Side-chain swaps in a minibinder against sulredoxin

The target is sulredoxin from Methanomethylovorans, possibly a single domain of it: MPEPSWVFALNAEELKENTLKLVQINDKPVLLIRKEGQIYALSNKCKHMGCPLSAGSLEDHTLRCSCHGWRYDIKTGEYLGSRDISLKAYESKIENGKVFVYI

The starting design is a minibinder of 85 residues: SRRLREAIRRLREAYRELKREAREAVRREGSFSRQDVDRFHLEFFRRYLRLIEETGVDSPEFKKAYMELDSRFLRFLERVYRRQQ

Predicted structure:
Amino acid sequence: MPEPSWVFALNAEELKENTLKLVQINDKPVLLIRKEGQIYALSNKCKHMGCPLSAGSLEDHTLRCSCHGWRYDIKTGEYLGSRDISLKAYESKIENGKVFVYI
Amino acid sequence: SRRLREAIRRLREAYRELKREAREAVRREGSFSRQDVDRFHLEFFRRYLRLIEETGVDSPEFKKAYMELDSRFLRFLERVYRRQQ
Repeated sequence: MPEPSWVFALNAEELKENTLKLVQINDKPVLLIRKEGQIYALSNKCKHMGCPLSAGSLEDHTLRCSCHGWRYDIKTGEYLGSRDISLKAYESKIENGKVFVYI
Repeated sequence: SRRLREAIRRLREAYRELKREAREAVRREGSFSRQDVDRFHLEFFRRYLRLIEETGVDSPEFKKAYMELDSRFLRFLERVYRRQQ
């Protein structure tokens, strides 16, 4: 299995505060979220029925799926109804105006 | 099919049971939080998955029945939540 590495995702200016942005990194759909200056990177597939989370909405640090309203903590990827269910969360960072994801 | 009709019947039973459990939880606790909405919502999904395992029914028709009831269940849970605010 390949070792994870820091991979360029997009320029930081392309990811506005309080927005969701879907990017493809190594052929994986990764959801990027900017909230209170921090970048969060999550898998884009809802654990309920598989709907794309990029079509959802953000309220504070809660990501809500557009299909049936499952809600996730963007910091951890956890479903708010049970910690046993979570989205894969990736480390992310901003360096020199660029967003990187560890994947 | 007969198995599909039975699966849907049991799904409707689970839907009714979970509504009763949510109302009972309100009576017992005097409250119903956003986290309660999420917990009950997950429980209905888990019952749907359990029915697939028990009945062997994993069809588009059964999925559609679940999705319709799930939308109604979420609206019910949201009403319970709002009443407790």

The site combines target loop residues, including H48, M49, H68, Y79, L80, G81 and I85, with strand residues R64, W70 and R71. The binder's second helix lies against W70, R71 and the loop around Y79, while its third helix covers H48 and M49, and both reach H68. All structures here are predicted, and every binding outcome is computed from their interfaces rather than measured. Each candidate is made from, and compared with, the best design so far, called the working design.

1. Y66F+D70Q, in the third helix, is predicted to impair binding greatly. Binder Y66 hydrogen-bonds to target H48 and rests against H48 and M49, whereas binder D70 only grazes H48 and H68. Phenylalanine lacks the bonding hydroxyl, but the candidate cannot be placed reliably, and this pair alone does not show which swap matters.

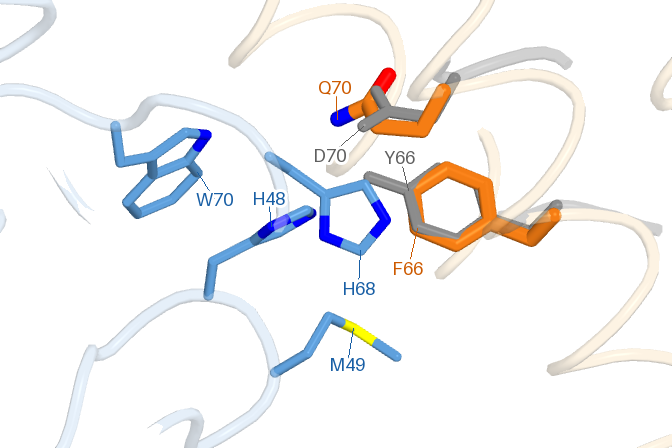
Y66F+D70Q near target H48, M49, H68 and W70, with old side chains gray, new ones orange and target residues blue. Throughout, dashed lines are the polar contacts of just the one model drawn; a bond that most other predictions lack is treated as absent in the text.

2. With Y66E+M67R, computed binding goes down sharply. Both original third-helix residues lie against target M49, with Y66 also meeting H48 and M67 meeting H68. No dependable arrangement emerges, plausibly because two charged side chains make a poor cover for a nonpolar methionine.

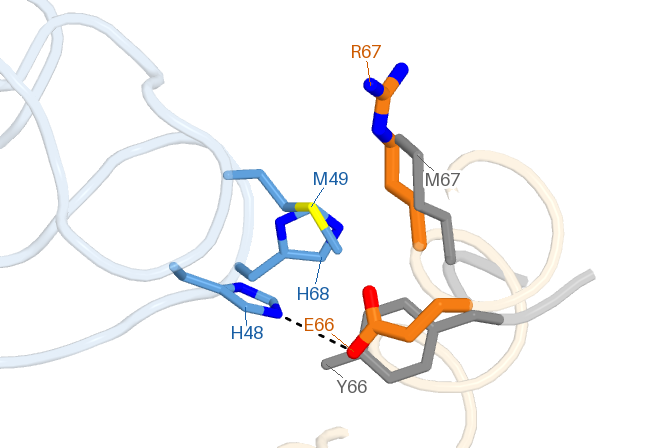
Y66E+M67R beside target H48, M49 and H68.

3. M67F alone is predicted to impair binding. The binder's flexible methionine fits against target M49 and H68, where a rigid ring may be harder to accommodate. The new contacts are uncertain, but nonpolar character alone appears insufficient here.

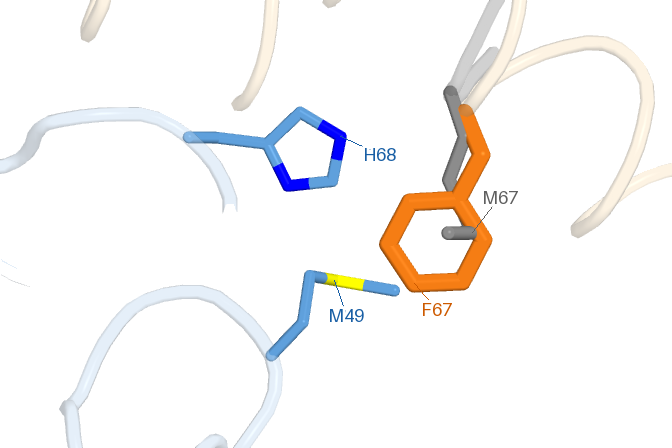
M67F with target M49 and H68.

4. Computed binding goes down with L42K, in the second helix. The leucine sits among target W70, Y79 and I85, and the lysine candidate has no well-defined placement. Burying a charge in this hydrophobic patch is a likely cost.

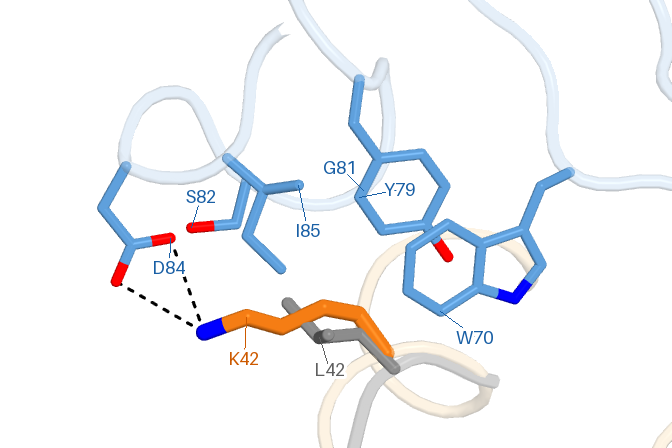
L42K among target residues including W70, Y79 and I85.

5. H41Y, also in the second helix, brings a large fall in computed binding. The binder's histidine nestles against target H68 and W70. Tyrosine may be too long for that space, although the modelled complex is too uncertain to confirm crowding.

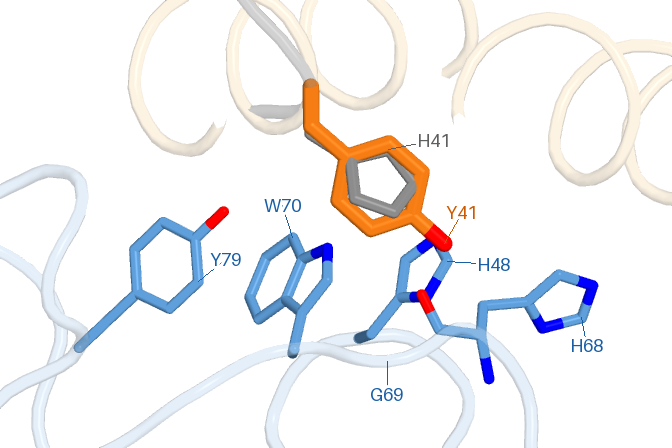
H41Y laid onto the earlier design's pose, near target H48, H68, W70 and Y79.

6. D70S leaves computed binding about the same. Like the aspartate, this third-helix serine only brushes target H48 and H68. Hydrogen bonds appear from binder H41 to target W70 and from binder M67 (a backbone bond) and S71 to target H68, while binder R39 leaves target G81. These shifts bring no clear net benefit, and the swap is not kept.

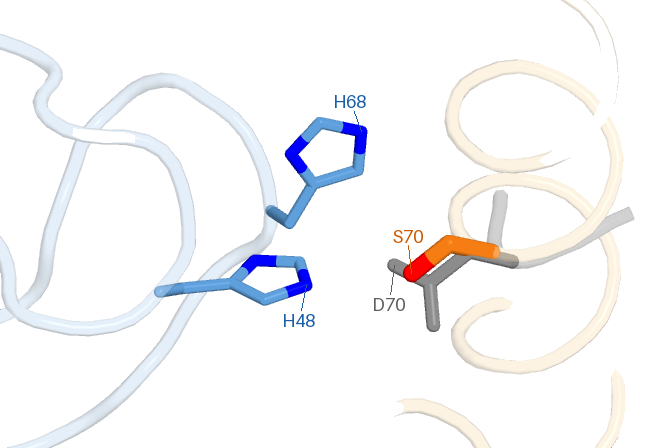
D70S next to target H48 and H68.

7. Y66F by itself is predicted to impair binding. Removing the hydroxyl rules out the tyrosine's hydrogen bond to target H48, and the binder's position becomes uncertain, suggesting that this bond helps seat the third helix. The loss is smaller than in candidate 1, so D70Q probably adds a cost there.

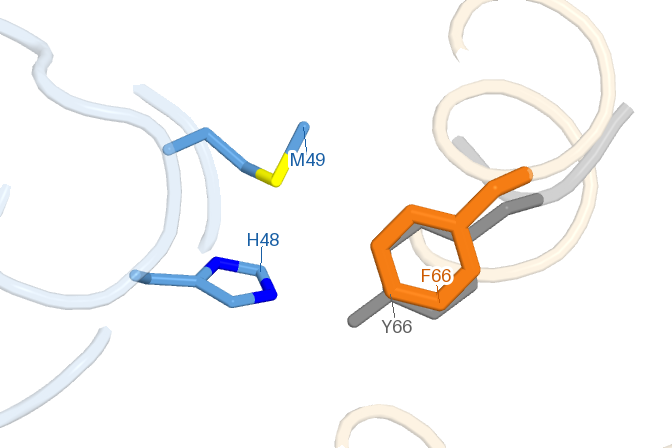
Y66F with target H48 and M49.

8. Computed binding drops steeply with D38I+L42Q, in the second helix. Binder D38 has a salt bridge to target R71, a backbone hydrogen bond to Y79 and contact with L80. Isoleucine cannot form the bridge, and glutamine puts a polar group where L42 meets the hydrophobic patch. With no trustworthy model of the complex, either swap could be responsible.

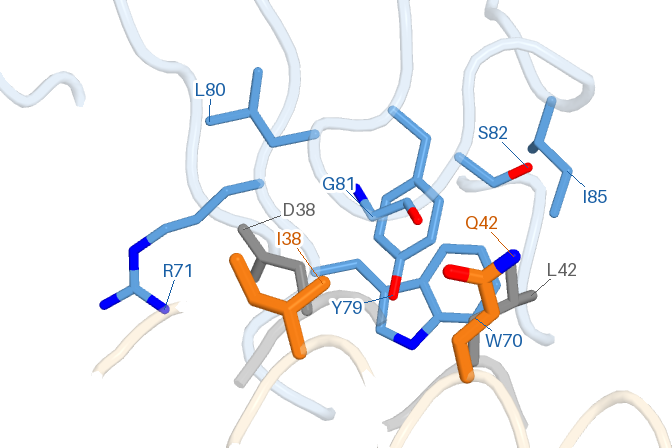
D38I+L42Q near target W70, R71, Y79, L80 and I85.

9. Y66H is predicted to impair binding. Histidine retains a ring and can form hydrogen bonds, yet the candidate finds no reliable placement. Its shorter side chain may be unable to reach from the third helix to bond with target H48 while covering M49, as tyrosine does.

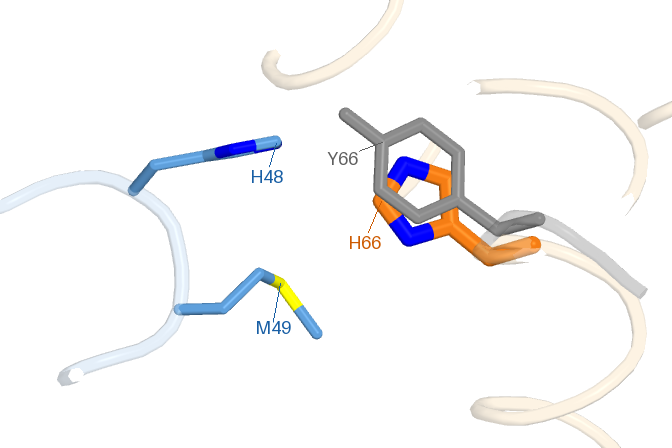
Y66H beside target H48 and M49.

10. E78I, late in the third helix, makes no appreciable difference to computed binding. The glutamate only skims target R64, and the isoleucine makes no consistent contact, so little seems to be at stake in this setting. The starting sequence remains the working design.

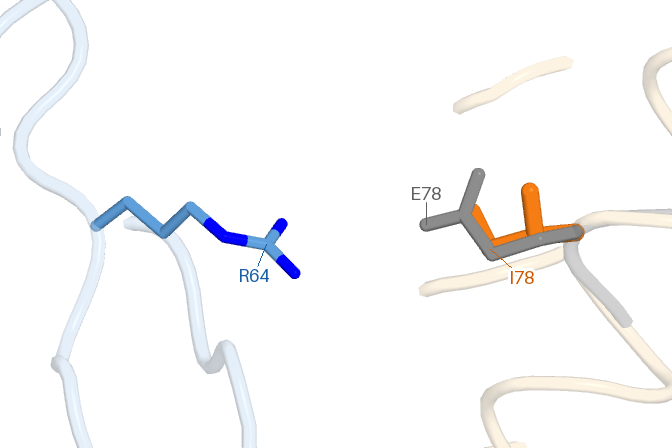
E78I with target R64.

11. D38S is predicted to improve binding greatly. The second-helix serine keeps the backbone hydrogen bond to target Y79 and the contact with L80, and now also rests against Y79. Target R71 loses its salt bridge to D38 but gains one to binder E78, while binder R39 draws back from target G81. A small, neutral residue may fit this loop better and free the arginine for another partner. D38S enters the working design.

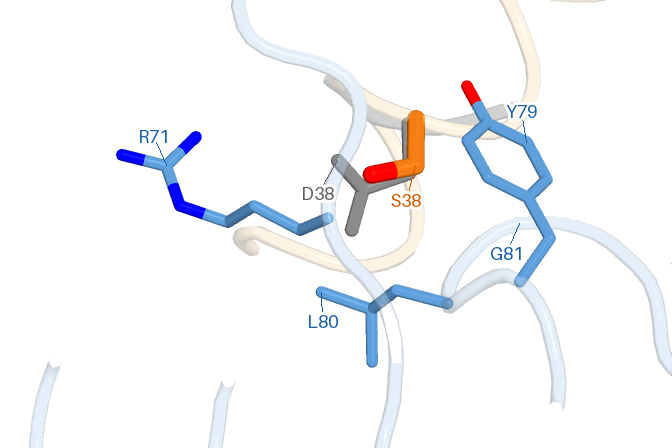
D38S among target R71, Y79, L80 and G81.

12. With R39E+E78I, computed binding goes down by a wide margin. Binder R39, in the second helix, hardly reaches target G81, but E78 now pairs with target R71. Losing that bridge could explain why a previously tolerated swap accompanies such a fall. The charge reversal at 39 may also contribute, and the new contacts cannot be assigned.

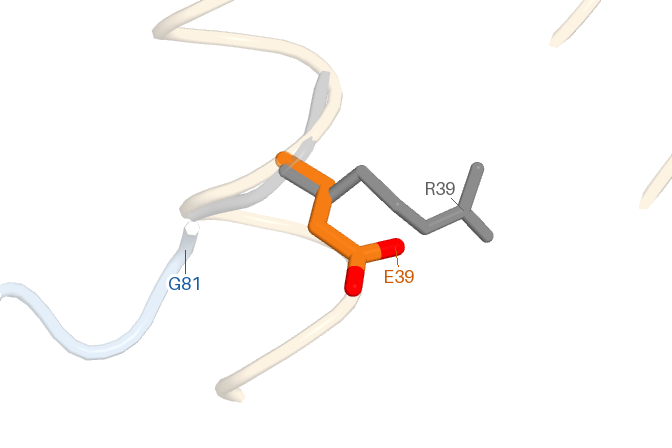
R39E beside target G81.

13. H41R+R79E is predicted to impair binding. Binder position 41 exchanges its close fit against target H68 and W70 for a hydrogen bond to the H68 backbone, and the bridge from binder E78 to target R71 disappears. Binder position 79, in the third helix, has no lasting target contact before or after. This points tentatively to H41R, although an indirect effect of R79E remains possible.

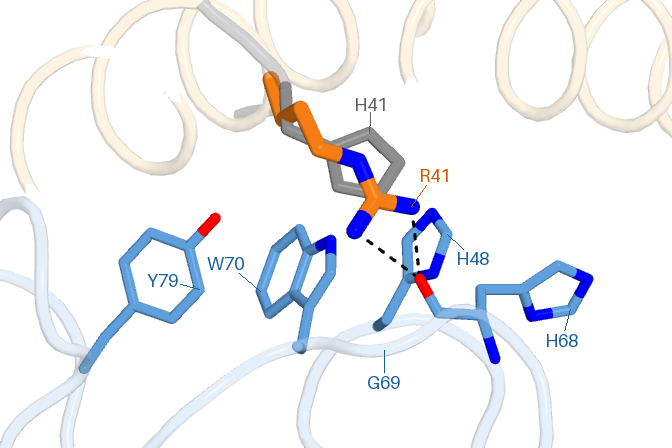
H41R near target H48, H68, G69, W70 and Y79.

14. Computed binding goes up with D70S, now made alongside S38. The serine settles against target H68, which the aspartate only grazes. Binder M67 gains a backbone hydrogen bond to H68, binder H41 trades its H68 contact for a hydrogen bond to target W70, and binder R39 returns to target G81. A smaller side chain may let the third helix sit closer, and the contrast with candidate 6 suggests that the benefit depends on S38. The swap is carried forward.

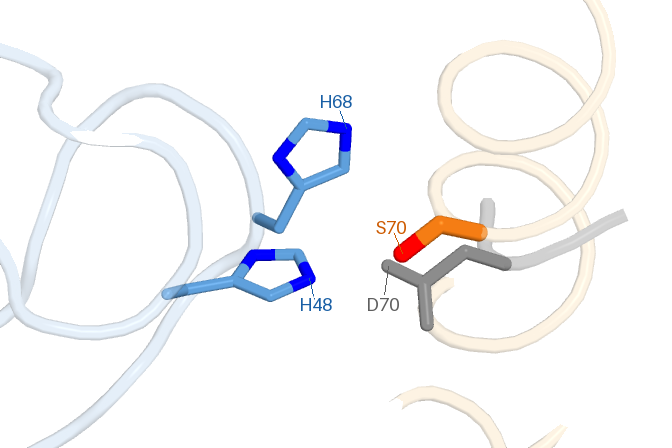
D70S with target H48 and H68.

15. R34K+Y66F is predicted to impair binding severely. In the second helix, lysine still holds a positive charge against target R71, as R34 does. Binder F66 stays on target H48 and M49 but loses the hydrogen bond, while binder H41 regains contact with target H68. The missing hydroxyl is a likely contributor, given candidate 7, though R34K may add to the loss.

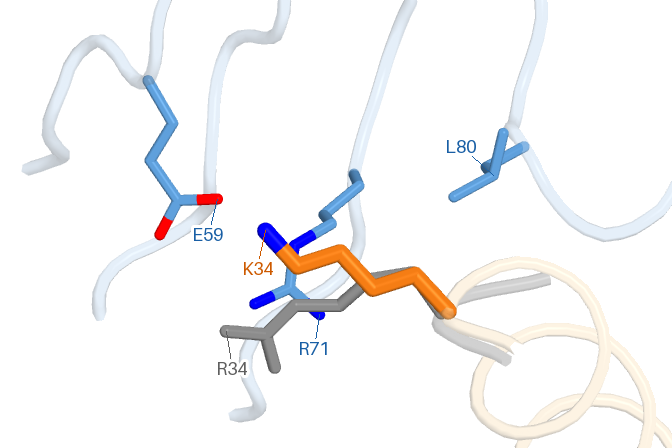
R34K near target E59, R71 and L80.

16. F45Y+S70Q sends computed binding down sharply. The second-helix tyrosine retains the contacts of F45 with target H48, M49 and W70 and adds a hydrogen bond to the H48 backbone, while the glutamine lies against H48 and H68. Binder H41 shifts its hydrogen bond from target W70 to the H68 backbone, and binder M67 and S71 lose theirs to H68. Extra bulk may disturb this network, but the two swaps' effects cannot be separated.

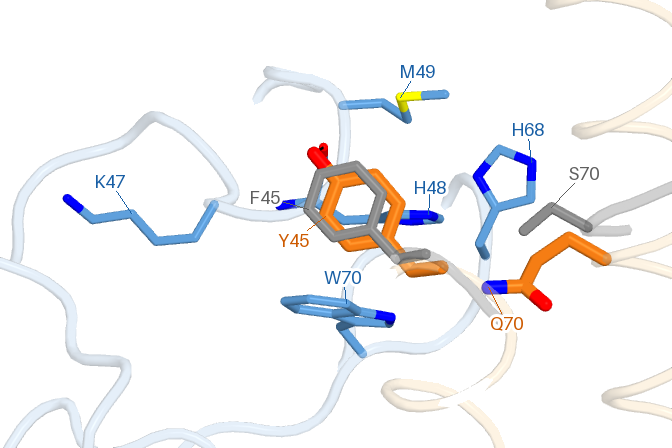
F45Y+S70Q among target K47, H48, M49, H68 and W70.

17. R34L+Q35R, in the second helix, is predicted to improve binding. Leucine preserves contact with target R71 without placing a like charge beside it. The new arginine keeps the glutamine's contact with target L80 and adds a hydrogen bond to its backbone, and binder E78 gains a salt bridge to target R64. Reduced repulsion and the added bonds could both help, so neither swap takes sole credit. Both join the working design.

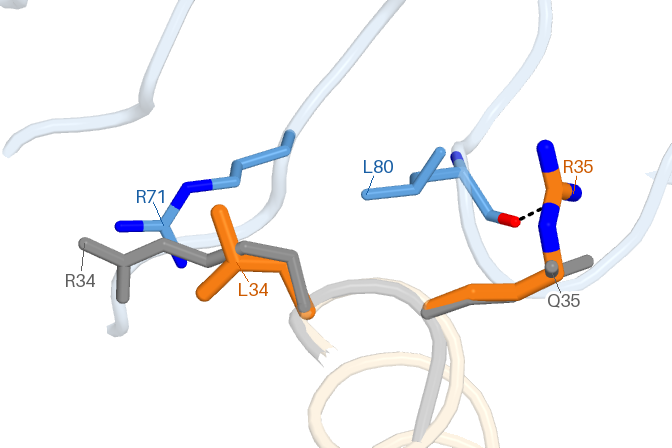
R34L+Q35R beside target R71 and L80.

The best design overall is candidate 17, which carries R34L+Q35R+D38S+D70S and is predicted to bind far better than the start, through a confidently modelled interface: SRRLREAIRRLREAYRELKREAREAVRREGSFSLRDVSRFHLEFFRRYLRLIEETGVDSPEFKKAYMELSSRFLRFLERVYRRQQ

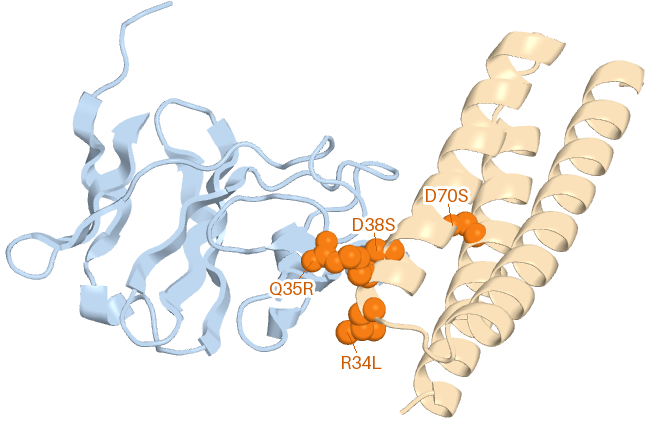
The whole final complex, with the target pale blue, the binder pale orange and side chains that differ from the start as orange spheres.

Against this target, the predictions favor a nonpolar core, with binder L42 on target W70, Y79 and I85, and binder F45, Y66 and M67 around target M49. Tyrosine is preferred at binder position 66, apparently for its bond to target H48, as are flexible methionine at 67 and compact histidine at 41. Small, neutral serines suit positions 38 and 70, the latter helping only once the former is present. At the edge, the favored combination is binder L34 against target R71, binder R35 bonded to the backbone of target L80, and binder E78 paired with target R64 and R71. The predictions argue against charge in the nonpolar core, larger rings at binder positions 41 and 67, and loss of the Y66 hydroxyl. Glutamine at binder position 70 also looks unfavorable, though it appears only in paired swaps.